# Reading the interface between a minibinder and a DUF5348 protein

Our target is a DUF5348 domain-containing protein from Paenibacillaceae, possibly a single domain of it.

Target sequence: MRKNAFLTYDPSKDQWGVKLRGRWYRMSCGERFGLKIGRTYVGCRLELDTTWYVELPDNTRFILHPRSAYSVSVEA

Starting design, an 80-residue minibinder: MTVKEKFEEISEIVEKDGTDFVKSFYFTFLDSVDIEKISEEDAQELMTGFQFLINFYKYGKPSPTAQATMDKILDILESQ

The target's site spans strands and loops. It includes hydrophobic I37, L56, F62 and I63, basic K36, R39 and R67, acidic D58, and polar T40, H65 and S68.

Every structure and binding outcome here is a computer prediction, not a measurement. Each variant is made from the best design so far, which we call the parent.

## Helices 1 and 3 and a neighbouring loop

The starting design has no reliable placement on the target, so we cannot say what its residues touch. Would I13Y, in binder helix 1, loosen its grip? Yes, the predicted grip loosens. The variant cannot be placed either, so we have no structural explanation, and we keep the parent.

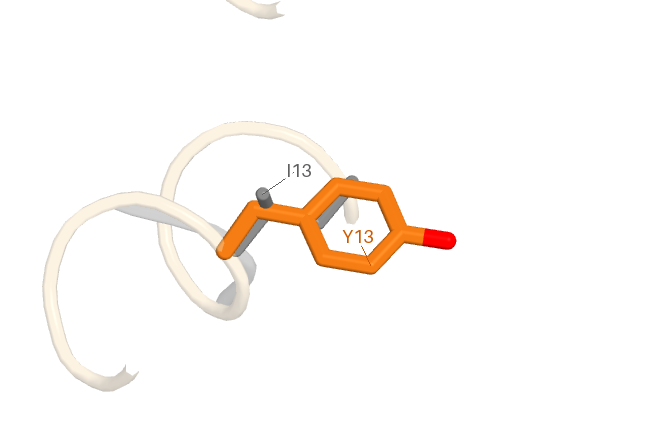
I13Y, with the old binder laid onto the new pose and no target residue near enough to draw; close-ups show old side chains in gray, new ones in orange and target residues in blue. Only one of the repeated predictions is pictured each time, with dashes for its possible hydrogen bonds; only those that persist from model to model count as bonds in the text.

Does Q44N, which shortens an amide side chain in helix 3, leave affinity intact? No, predicted affinity drops. The pose remains uncertain, and with it the cause.

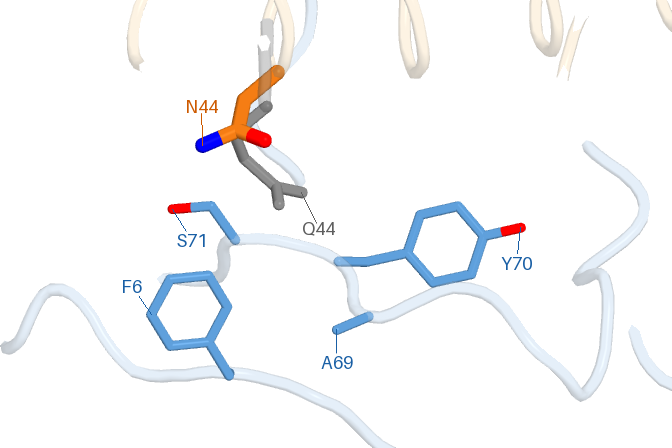
Q44N with target residues F6, A69, Y70 and S71.

D17L trades an acid in helix 1 for a hydrophobic side chain. Is it worth pursuing? No, it is predicted to bind worse, and it offers no trustworthy contacts to interpret.

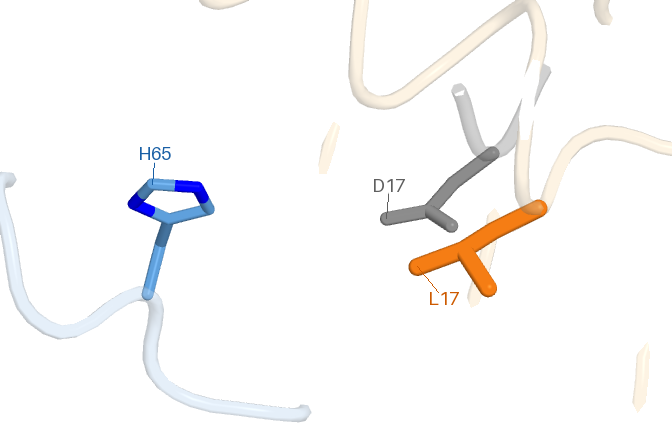
D17L with target residue H65.

F52Y adds a hydroxyl to a ring in helix 3. Is this variant worse than the parent? Yes, its computed binding is worse. Burying a hydroxyl can be costly, but without a dependable pose that is only a guess.

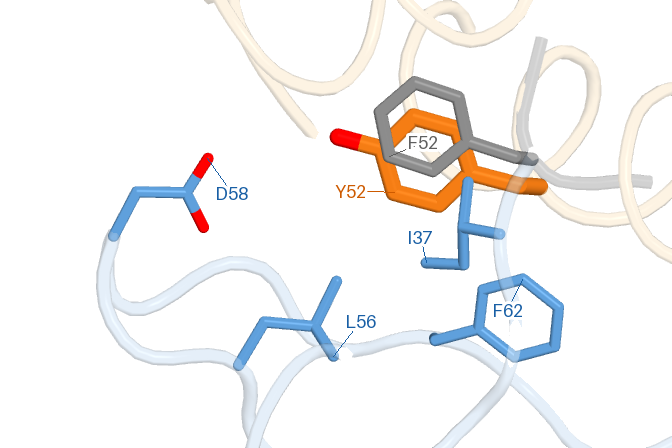
F52Y with target residues I37, L56, D58 and F62.

Following E9Y, from acid to aromatic in helix 1, how does the binder compare with its parent? It is expected to bind worse, and its position is still unresolved.

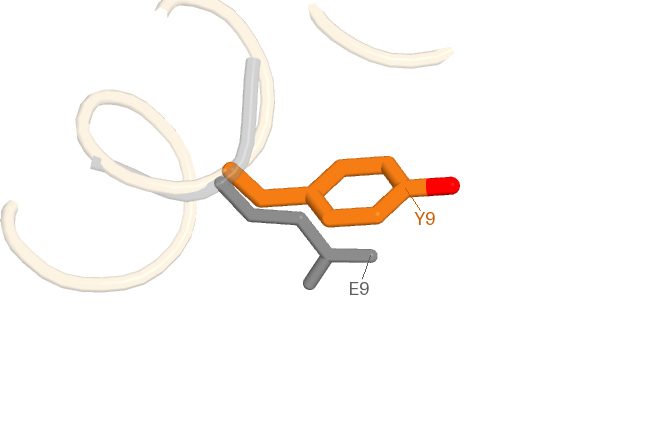
E9Y, with the old binder overlaid on the new pose and no target residue close enough to show.

Would the binder lose grip if we combined E9G with E45R, a charge reversal in helix 3? Yes, the modelled grip weakens. With paired replacements and no settled pose, we cannot blame either alone.

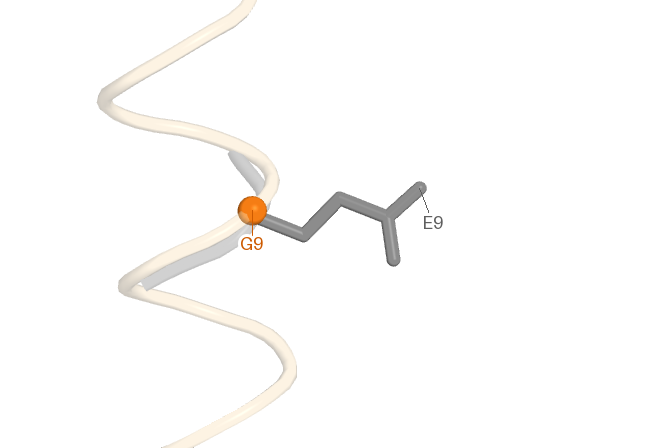
E9G, with the old binder superimposed on the new pose and no target residue within drawing range.

Does G60M, which gives a loop position a long side chain, preserve affinity? No, computed affinity falls, for reasons the uncertain structure cannot reveal. The starting design is still our parent.

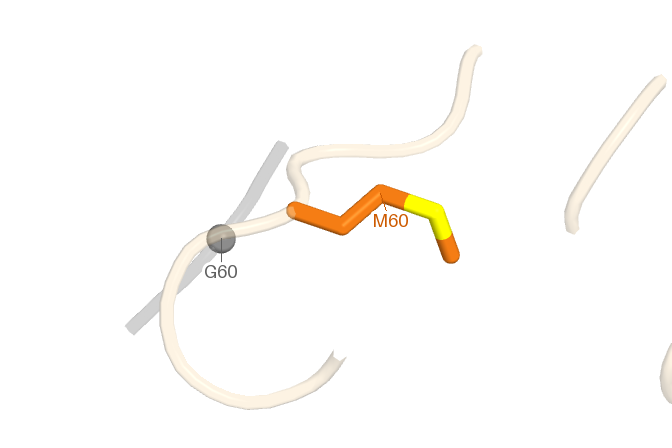
G60M, with the old binder laid over the new pose and no target residue near enough to appear.

## Along helices 3 and 4

E45D shortens an acid in helix 3, and K72D reverses a charge in helix 4; neither old residue has known contacts. Is the pair worth pursuing? Yes, it is predicted to bind better, and it becomes the parent.

We now have a pose to read. Binder D45 forms a salt bridge with target K36 and rests against G38, while binder D72 lies against target R39 and hydrogen-bonds to its backbone. Acids plausibly suit this basic stretch, where a lysine could be repelled, though we cannot divide the credit between the replacements.

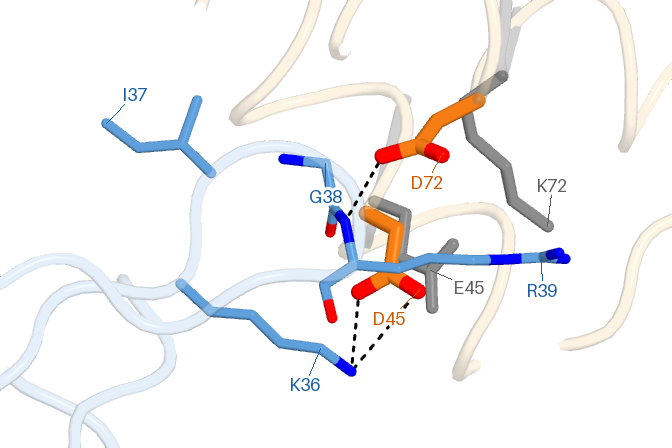
K72D and E45D with target residues K36, I37, G38 and R39.

F56E replaces a helix 3 ring that has no consistent contact with the target. Is this variant worse than the parent? No, its predicted binding is better, and we carry it forward. The new E56 sits near target D58, where like charges should repel, so the contacts do not explain the gain.

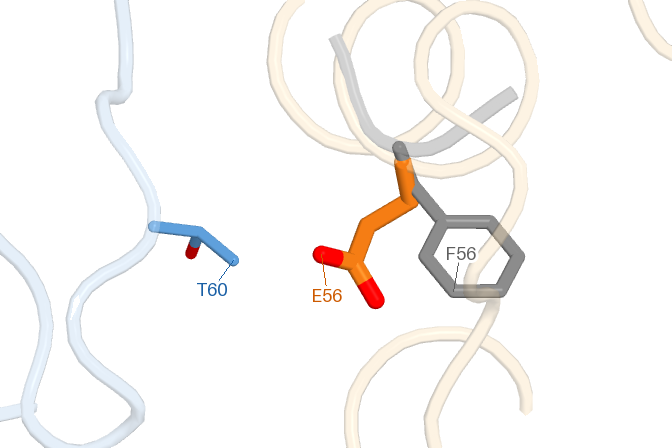
F56E with target residue T60.

A68K lengthens a helix 4 residue that also lacks a steady partner on the target. How does this variant compare with its parent? It is predicted to bind far better, and it becomes the new parent.

Binder K68 hydrogen-bonds to target T40, which alanine's methyl group could not do. Elsewhere, binder N55 gains a hydrogen bond to the backbone of target I63, and binder Y59 settles against that same residue, although binder E41 loses its salt bridge to target K36. The lysine's reach may help seat the binder more favorably along the target's strands.

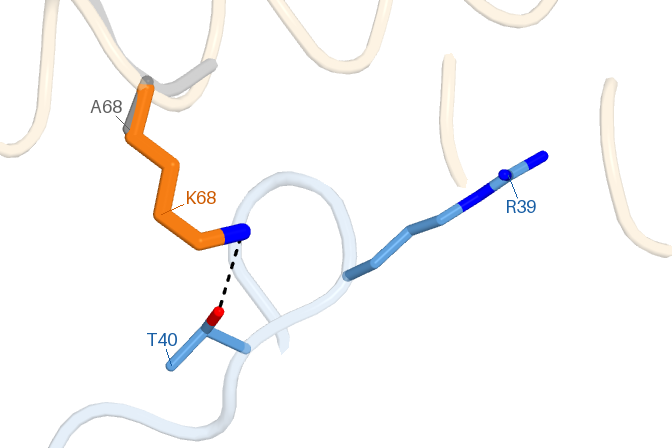
A68K with target residues R39 and T40.

Binder S63, in a loop, and S79, in helix 4, make no lasting target contact. Would S63R with S79K cost grip? Yes, the predicted grip loosens greatly, and we keep the parent. The binder can no longer be placed reliably. Extra positive charge may be unwelcome near a basic site, but A68K shows that this is no general rule.

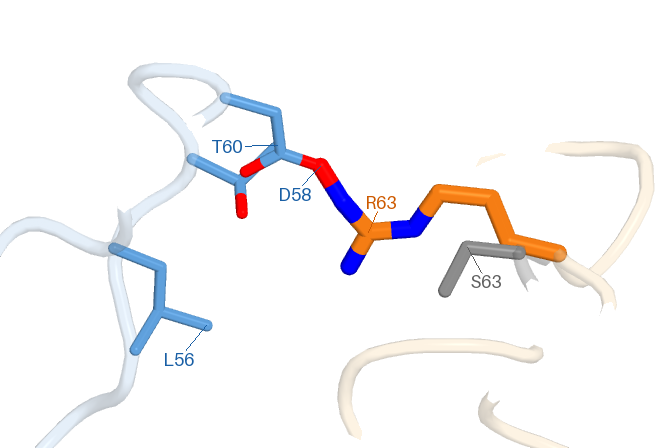
S63R with target residues L56, D58 and T60.

## Facing target K36, R39 and I63

In the current parent, D45 forms salt bridges with target K36 and R39. Does D45E, restoring the original glutamate, leave affinity intact? No, predicted affinity drops sharply.

E45 touches target G38 and still pairs with R39, but no longer with K36. Binder D42 also loses its bridge to target R39, and binder N55 loses its hold on target F62 and the I63 backbone. Since the charge is unchanged, the likely lesson is length: one extra methylene seems to disturb the fit along helix 3.

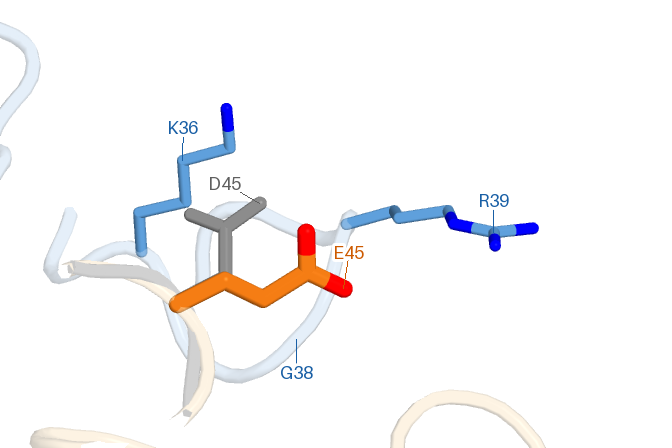
D45E with target residues K36, G38 and R39.

Binder D72 nestles against target G38 and R39 and hydrogen-bonds to the R39 backbone. Is D72R worth pursuing? No, it is expected to bind far worse. R72 brings positive charge close to target R39, and the salt bridges from binder D42 and D45 to this patch disappear. Repulsion is a reasonable inference, and it fits the earlier gain when lysine left this position.

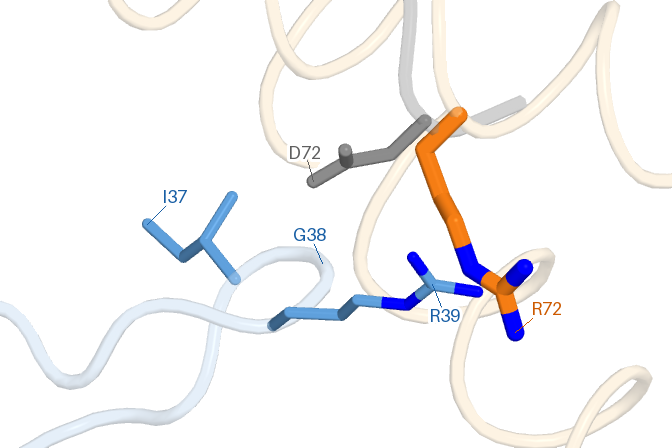
D72R with target residues I37, G38 and R39.

Y59W enlarges the helix 3 ring that leans on target I63. Is the variant worse than the parent? Yes, its modelled binding is worse. W59 finds no stable contact, suggesting that the bulkier ring does not fit where tyrosine does. Binder E56 also leaves the vicinity of target D58, but any relief from repulsion is evidently not enough.

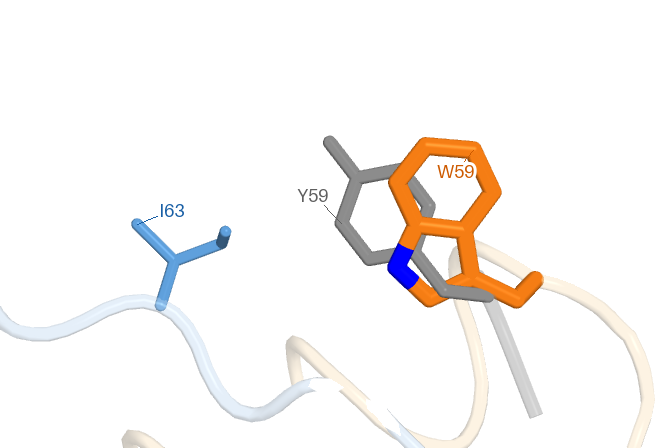
Y59W with target residue I63.

## Helix 1 and the middle of helix 3

Binder E9 forms a salt bridge with target R67. Following E9N, how does the binder compare with the parent? It is predicted to bind worse.

The shorter, neutral N9 only grazes target R67 and S68. Binder E41 regains target K36 and binder T69 meets target I37, while binder D45 loses its bridge to target R39. The missing charge pair at position 9 probably matters. The earlier variants with tyrosine or glycine here also lack the acid and also fare worse.

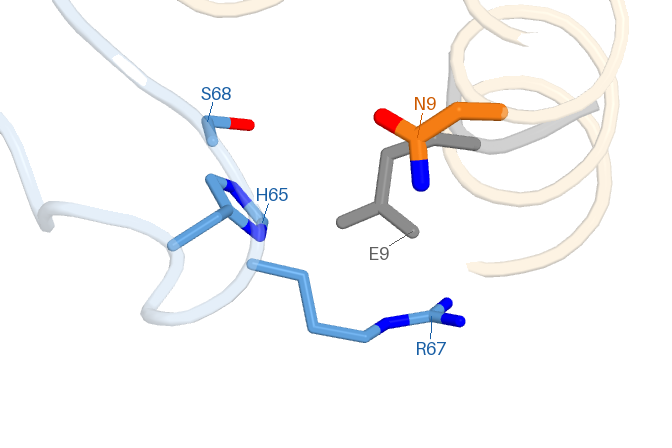
E9N with target residues H65, R67 and S68.

Binder I13 rests on target H65, and binder D72 holds the target's loop at G38 and R39. Would I13E with D72S loosen the grip? Yes, the computed grip is far weaker, and no dependable pose remains. Losing either the hydrophobic side chain at 13 or the acid at 72 could be responsible, and this variant cannot separate them.

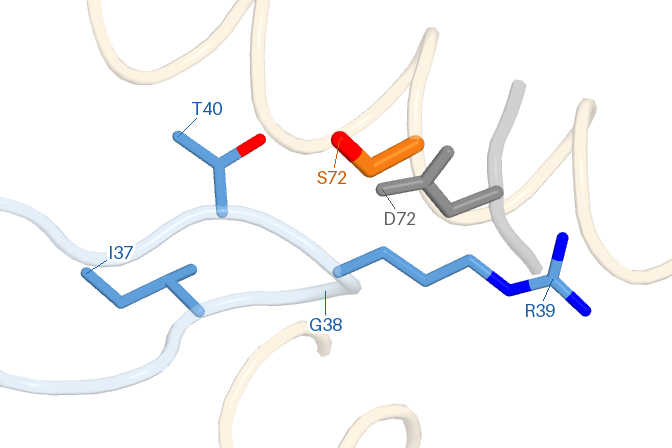
D72S with target residues I37, G38, R39 and T40.

I13V trims a single carbon from the side chain against target H65. Does affinity survive intact? No, predicted affinity falls steeply.

V13 still touches H65, and binder E41 regains target K36, but binder M1, E9 and E12 all lose contact with target R67. Isoleucine's shape may position helix 1 so that those residues can reach. More bulk alone seems no answer, given I13Y on the starting design.

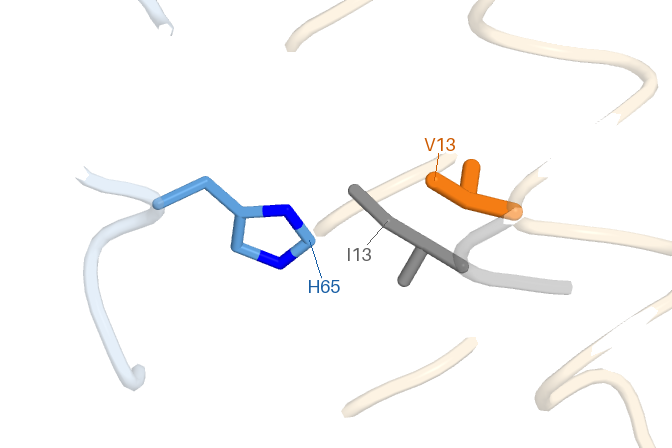
I13V with target residue H65.

Binder E12 pairs with target R67, and binder F52 sits against target I37, L56 and F62. Is E12S with F52L worth pursuing? No, it is predicted to bind far worse, and its placement becomes uncertain. Serine cannot form the salt bridge, and leucine may cover the hydrophobic patch less fully, but we cannot tell which matters more.

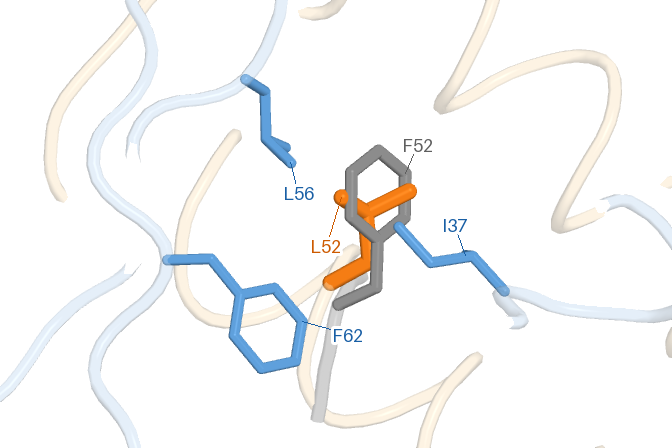
F52L with target residues I37, L56 and F62.

## The whole interface

The best design carries E45D, F56E, A68K and K72D. It is predicted to bind far better than the start, with a confidently modelled interface.

Final sequence: MTVKEKFEEISEIVEKDGTDFVKSFYFTFLDSVDIEKISEEDAQDLMTGFQFLINEYKYGKPSPTAQKTMDDILDILESQ

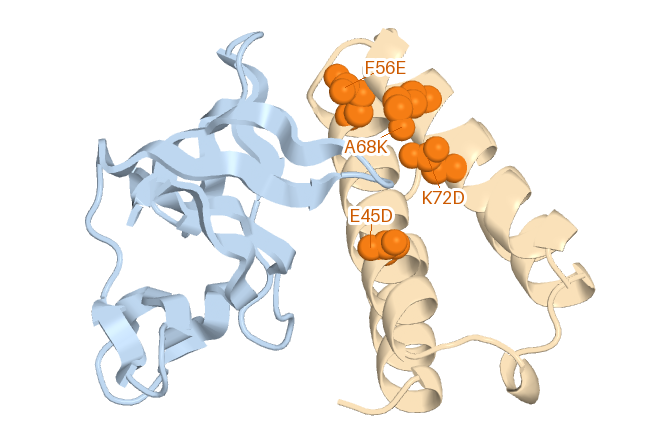
The final complex, with the target in pale blue, the binder in pale orange and side chains that differ from the start as orange spheres.

So what does this target want from a binder? The predictions favor acids facing its basic residues: aspartates at binder positions 42, 45 and 72 around target K36 and R39, and glutamates at 9 and 12 toward target R67. They also favor lysine at 68 reaching target T40, isoleucine at 13 against target H65, and tyrosine at 59 against target I63. Glutamate is preferred to phenylalanine at 56, for no evident reason.

In the middle of the modelled interface, binder F52 covers target I37, L56 and F62, while the amides of binder Q44, Q51 and N55 supply hydrogen bonds. The case for these rests mainly on the structure, since none is replaced alone in a reliably placed parent.

The predictions argue against positive charge at binder position 72, removing the acid at 9, and adding basic residues at 63 and 79 together. They also warn against assuming that a similar side chain will do: glutamate at 45, valine at 13 and tryptophan at 59 each keep the general chemistry, yet each weakens predicted binding.